Researcher: Which surface does the binder cover? The target is the archaeal large ribosomal subunit protein eL18: MKRIRKTDPSLVILIEDLKRESRDGGTAIWRDIARRLEKPKRNWAEVNISRLERYADDGDTIIVPGKVLGAGNLSKKLTVAAYRFSESAREMIEKAGGRNLTIEELVEENPSGSGVRIMR

The starting minibinder is: SEEEELRRKERRFRRVEELYRELRRIYEKYPDNPYIRQIFESAERNYREHLERGLRAVKRKLFRFEQLLKLAREELQ

Predicted structure:
């Protein structure tokens, strides 16, 4: 029964926050992230640490509309925002001198989304 | 003015508490509804943050509580 499985209220709030932030600031990035999070979770991004090491530049601010997973090694100092982090991914990012943020936290500190790169 | 902005933030701060209390009353009336319980759990986390952060980001916090209340009312209609 499809109506007995309802969207987590925290996810609904996040999606609506992003849509509002996009409207208020005129920024497309938050609307893009909101639309990705409206998709079924099986279609969300899953980004391993190795992919961050390969494609991100040192000092980047990265947003993942989904999960960050701990496969690989990270030497780059990154600010990474995601819906979820595996425990190992969180530890690796911190060990490299970076920061783990929720998507809400990234929006609060960088409402314009300037310099934020989306990884999927 | 700075004085008007502060009064707006303080008004929003108090409004968040009012919405939290309303969400609590809804939960107490329907404690066996699993979605109402989830909504109230989110309200509790957000209210704790609200008290810790004071007037920081109060406009965003108010919006979150408005969304939670909307969800609760839609569930009960």
């Amino acid at each position: 029964m499809k109506r007995i499985r309802k969207t987590d209220p925290s996810l609904v709030i996040l999606i609506e926050d992003l849509k509002r932030e996009s409207r208020d600031g005129g920024t497309a990035i938050w609307r893009d992230i909101a639309r990705r999070l409206e998709k079924p979770k099986r279609n969300w991004a899953e980004v391993n640490i190795s992919r961050l090491e390969r494609y991100a530049d040192d000092g980047d601010t990265i947003i993942v509309p989904g999960k960050v997973l701990g496969a690989g090694n990270l030497s780059k100092k990154l600010t990474v925002a995601a819906y979820r982090f595996s425990e190992s991914a969180r530890e690796m990012i911190e060990k490299a001198g970076g920061r783990n943020l929720t998507i809400e936290e990234l929006v609060e500190e960088n409402p314009s989304g300037s310099g934020v790169r989306i990884m999927r | 003015s700075e004085e008007e902005e502060l009064r707006r933030k303080e008004r929003r701060f108090r409004r968040v508490e009012e919405l939290y209390r309303e969400l609590r009353r809804i939960y107490e009336k329907y404690p066996d509804n699993p979605y109402i319980r989830q909504i109230f759990e989110s309200a509790e986390r957000n209210y704790r943050e609200h008290l810790e952060r004071g007037l920081r980001a109060v406009k965003r916090k108010l919006f979150r509580f408005e969304q939670l209340l909307k969800l609760a009312r839609e569930e009960l209609q």

Modeller: Its helices 2 and 3 cover the target's N-terminal loop and the helix after it, where target P9, V12 and I13 form a nonpolar patch bordered by charges. All structures and outcomes here are model predictions, not experimental measurements.

Researcher: What do binder mutations Y35R in helix 2 and R64Y in helix 3 do?

Modeller: They give a poorer predicted binder. R35 loses the tyrosine's packing against target K6 and P9 and its hydrogen bond to the T7 backbone. Y64 touches more surface but cannot keep the salt bridge to target D17. The binder shifts, and either loss could matter.

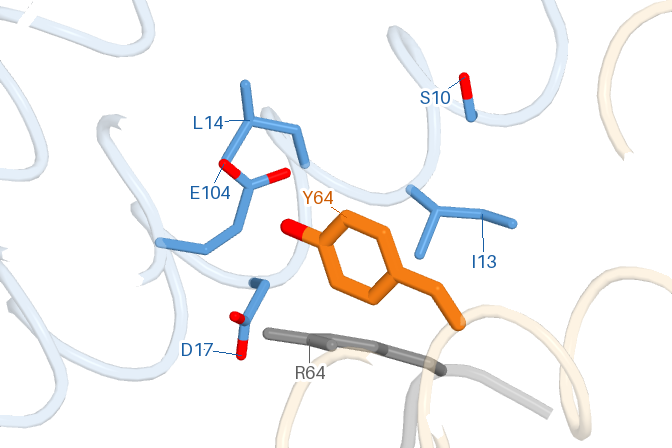
R64Y, with the old side chain gray, the new orange, and target I13, L14, D17 and E104 blue. The close-ups each come from a single predicted structure, whose polar contacts are dashed; the text goes by what most predictions agree on, which may be fewer bonds.

Researcher: And Y35D with S42Y, both in helix 2?

Modeller: That design is far less likely to bind, by the model, and cannot be placed reliably. S42 only grazes target P9, S10 and I13, so tyrosine might crowd there, but losing the Y35 ring is another candidate.

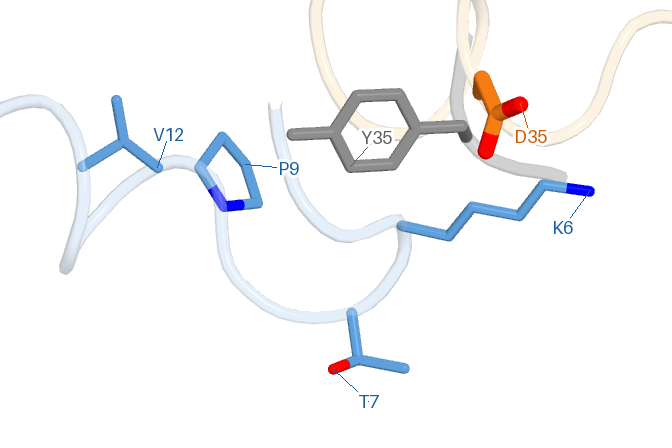
Y35D near target K6, T7, P9 and V12.

Researcher: What about R53K in helix 2 with R64L?

Modeller: The modelled interface deteriorates. As the binder moves, position 53 switches its salt bridge from target E108 to E105. L64 rests against target S10 and I13 but gives up the pairing with D17. Their effects cannot be separated.

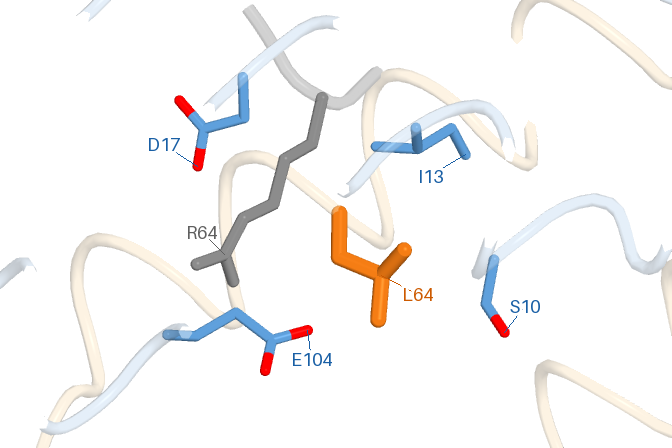
R64L beside target S10, I13, D17 and E104.

Researcher: A57G, in the loop before helix 3?

Modeller: Predicted binding is essentially unchanged. Both residues merely brush target E108, so the methyl seems to contribute little. The starting design remains the incumbent.

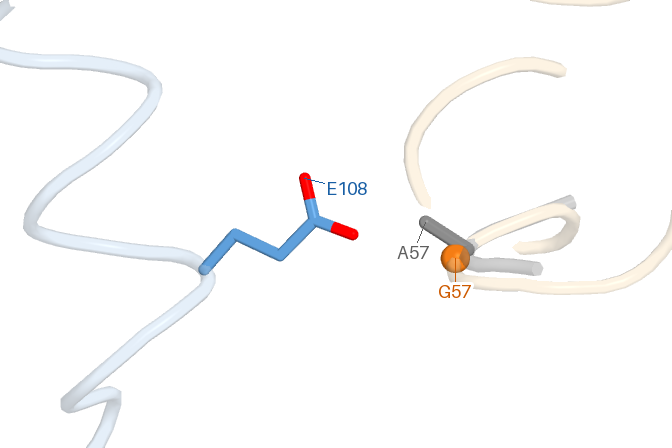
A57G near target E108.

Researcher: How about Q38F and I39Y in helix 2?

Modeller: This is a much poorer predicted binder. Both positions still meet target P9, and F38 also covers K6 through D8. But the pose changes and binder Y35 loses its hold on target T7 and P9, suggesting that the added rings displace it.

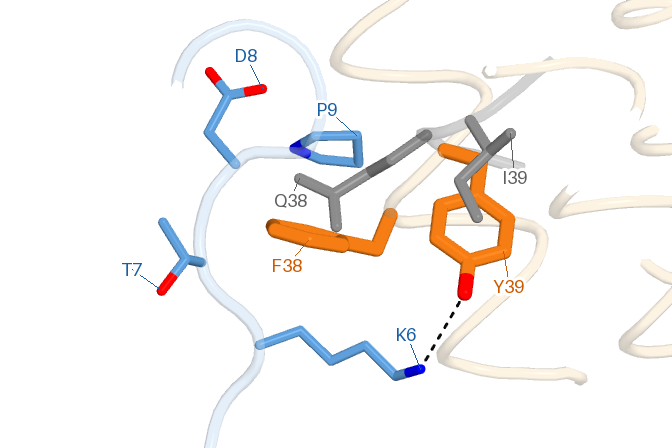
Q38F and I39Y with target K6, T7, D8 and P9.

Researcher: L71M and E75Q, in helix 3?

Modeller: The modelled interface deteriorates sharply. Methionine keeps leucine's contacts with target P9 and V12, while neutral Q75 loses the salt bridge to target K6. The missing charge is a plausible cause, though methionine's flexibility may also cost something.

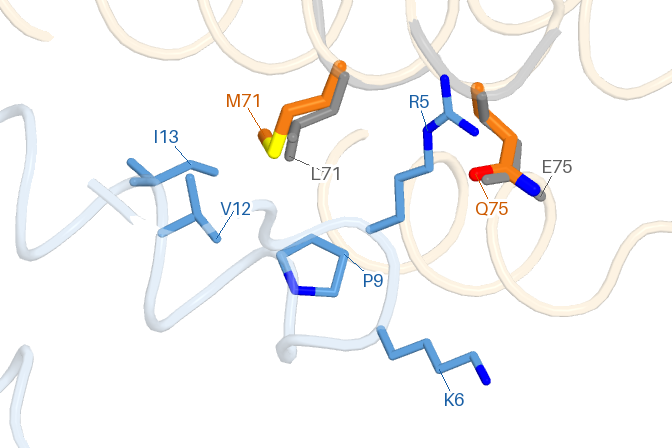
L71M and E75Q near target K6, P9 and V12.

Researcher: What if that helix takes L68I and L71I?

Modeller: By the model, binding becomes far less likely. I68 still meets target I13, while I71 keeps target V12 but loses P9. Isoleucine branches close to the backbone, which may suit both helix and patch less well.

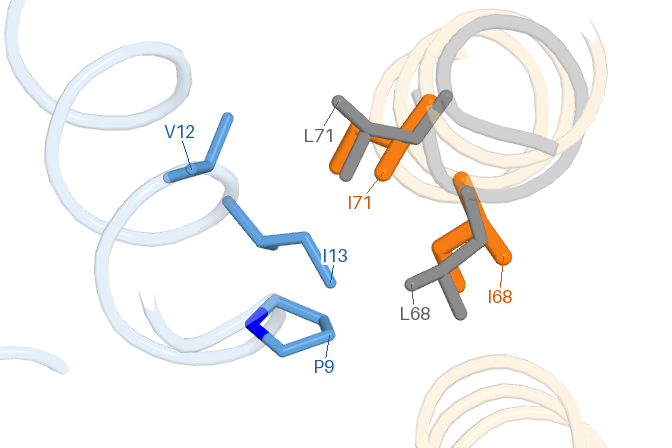
L68I and L71I beside target P9, V12 and I13.

Researcher: R21E in helix 1, together with R64Y?

Modeller: The pair makes a much poorer predicted binder. Position 21 has no lasting target contact either way. Y64 again trades the target D17 salt bridge for wider packing, and the binder shifts, loosening its Y35. The contacts do not reveal what R21E contributes.

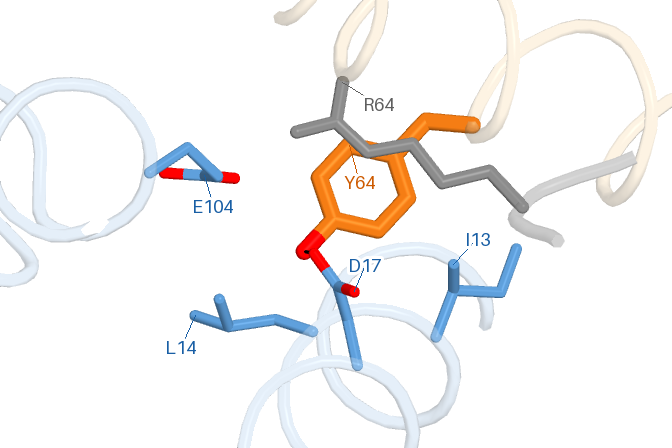
R64Y among target I13, L14, D17 and E104.

Researcher: And Y35W with K59R in helix 3?

Modeller: It is much less likely to bind, by the model. W35 spreads over target K6 through P9 but lacks tyrosine's hydrogen bond to T7. R59 keeps a positive charge beside target R20 while losing lysine's packing there. Either could hurt.

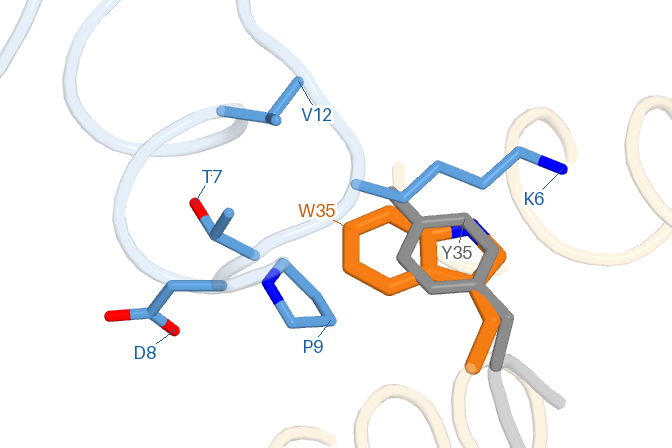
Y35W with target K6, T7, D8 and P9.

Researcher: What does F63Y do in helix 3?

Modeller: The modelled interface improves, and this design becomes the incumbent. F63 lies against target E16, D17 and R20, whereas Y63 concentrates on R20 and adds a hydrogen bond. The binder also shifts, bringing its Y35 and Q38 onto target R5, so the benefit may come from the bond or the repositioning.

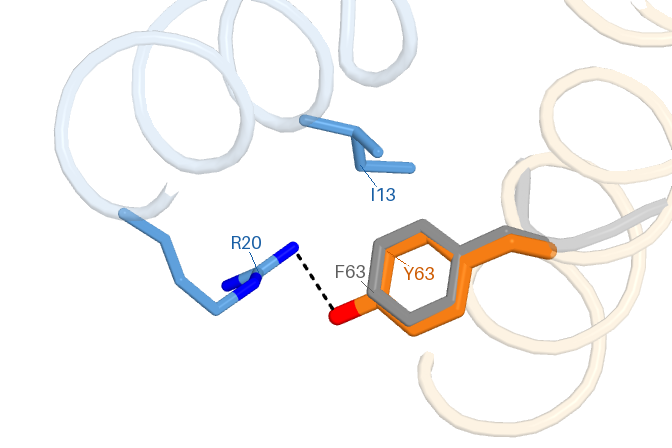
F63Y near target I13 and R20, with the old binder laid onto the new pose.

Researcher: Y20F in helix 1 and N33H in the following loop?

Modeller: Together they make a better predicted binder, and both are kept. H33 reaches target K2, where asparagine has no stable contact, and binder I39 settles against target P9. Position 20 stays off the interface. That points toward H33, without isolating it.

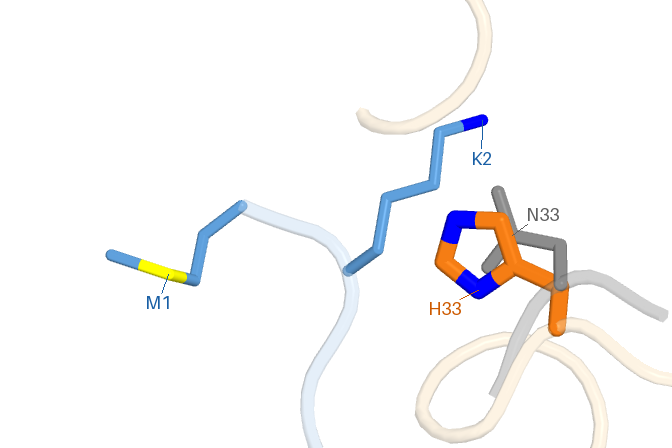
N33H beside target M1 and K2.

Researcher: H50L, in helix 2?

Modeller: The modelled interface deteriorates greatly. Neither residue holds the target, so direct contacts do not explain it. Elsewhere, binder Y35 slips from target R5 back to K6 and T7, and packing on target K2 and I4 is lost.

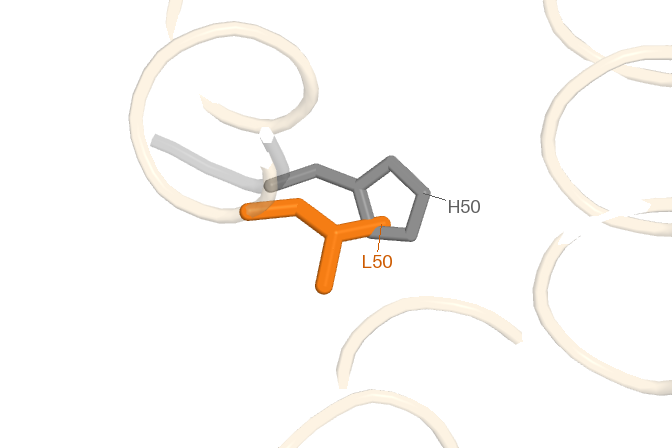
H50L, with the old binder laid onto the new pose and no target residue close enough to draw.

Researcher: What about R60K and E75D in helix 3?

Modeller: Binding is far less likely, by the model. R60 forms salt bridges with target D17, E21 and E108, whereas K60 only leans on D17. The shorter D75 pairs with target K6 instead of R5 as the pose moves. Both charges are preserved, so reach and geometry probably matter.

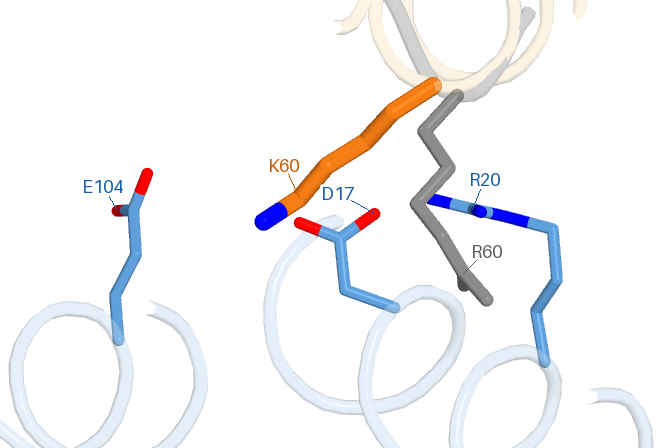
R60K near target D17, R20 and E104, with the old binder laid onto the new pose.

Researcher: Y35N, with Q67Y in helix 3?

Modeller: The result is a far poorer predicted binder, with no dependable placement. In the incumbent, Y35 rests on target R5 and Q67 on target I13. Removing one ring or adding the other could upset that fit.

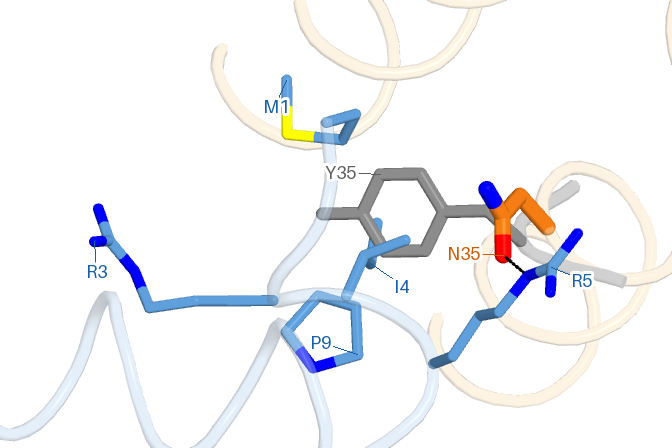
Y35N near target M1, R3, I4, R5 and P9.

Researcher: And H50L combined with R64L?

Modeller: This design is more likely to bind, by the model, and both mutations carry forward. L64 gives up arginine's salt bridge, now to target E104, and sits against target S10 and I13. L50 stays off the target, while binder R53 gains packing on target T102 and E105, and the binder's V58 backbone bonds to target E108. Since H50L alone fares badly, R64L makes the difference here. Leucine may suit the surface around I13, but its earlier loss alongside R53K suggests that context matters.

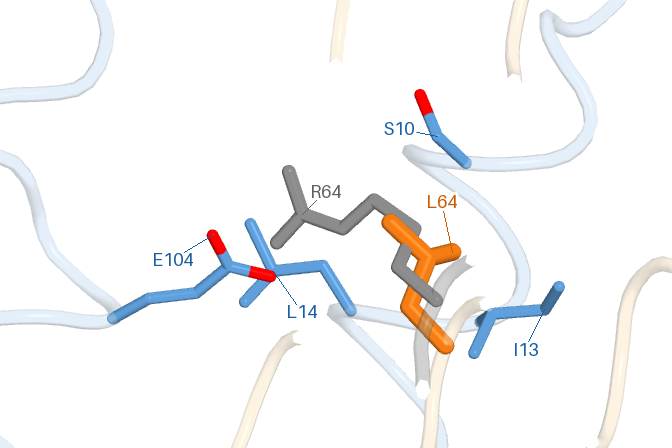
R64L with target S10, I13, L14 and E104.

Researcher: What happens with the reversal Y63F?

Modeller: The modelled interface holds about level, so Y63 stays. Both rings lie against target I13, D17 and R20, and tyrosine's earlier hydrogen bond is absent. The hydroxyl seems dispensable in this setting.

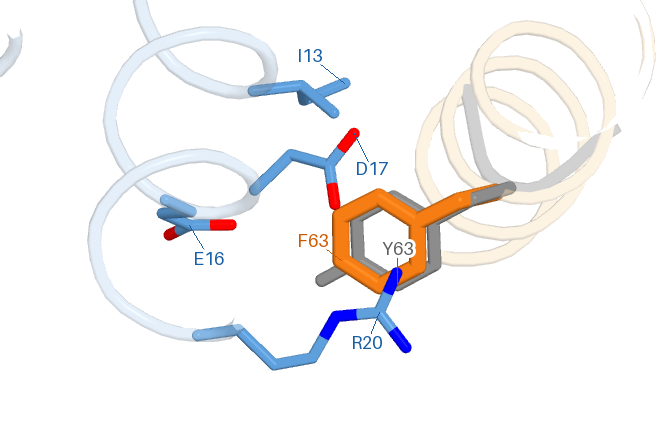
Y63F beside target I13, E16, D17 and R20.

Researcher: Which design is best overall?

Modeller: The one carrying Y20F, N33H, H50L, F63Y and R64L, a far better predicted binder than the start, with a confidently modelled interface: SEEEELRRKERRFRRVEELFRELRRIYEKYPDHPYIRQIFESAERNYRELLERGLRAVKRKLYLFEQLLKLAREELQ

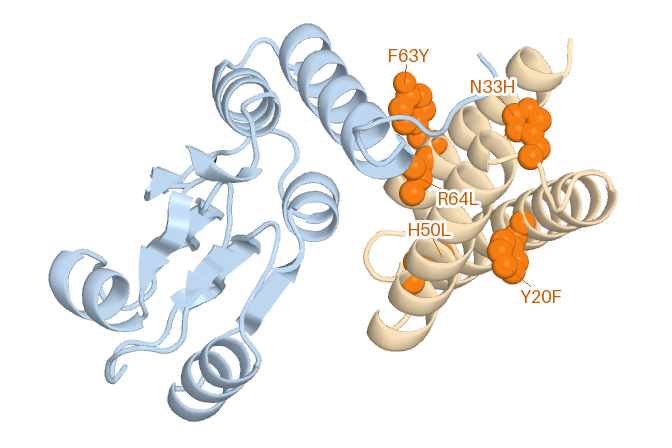
The final complex, with the target pale blue, the binder pale orange and the mutated side chains as orange spheres.

Researcher: So what does this target want from a binder?

Modeller: The predictions favor a nonpolar centre, with binder L64 and L68 over target I13 and an aromatic ring at 63 reaching target R20. Along the target's N-terminal stretch, they favor binder Y35 and Q38 against R5, a glutamate at 75 to pair with it, and polar S42, R45 and N46 to engage target D8 and S10. The acidic side suits long, positive side chains: binder R60 for target D17 and E21, R53 and R56 for E105, and K61 for E104. Backbone groups at the start of helix 3 hold target E108.

They disfavor replacing binder Y35, adding rings at 38, 39, 42, 64 or 67, swapping the leucines at 68 and 71, and altering R60 or E75. Those warnings all come from paired mutations, so each is tentative, and a mutation that loses in one design may help in another.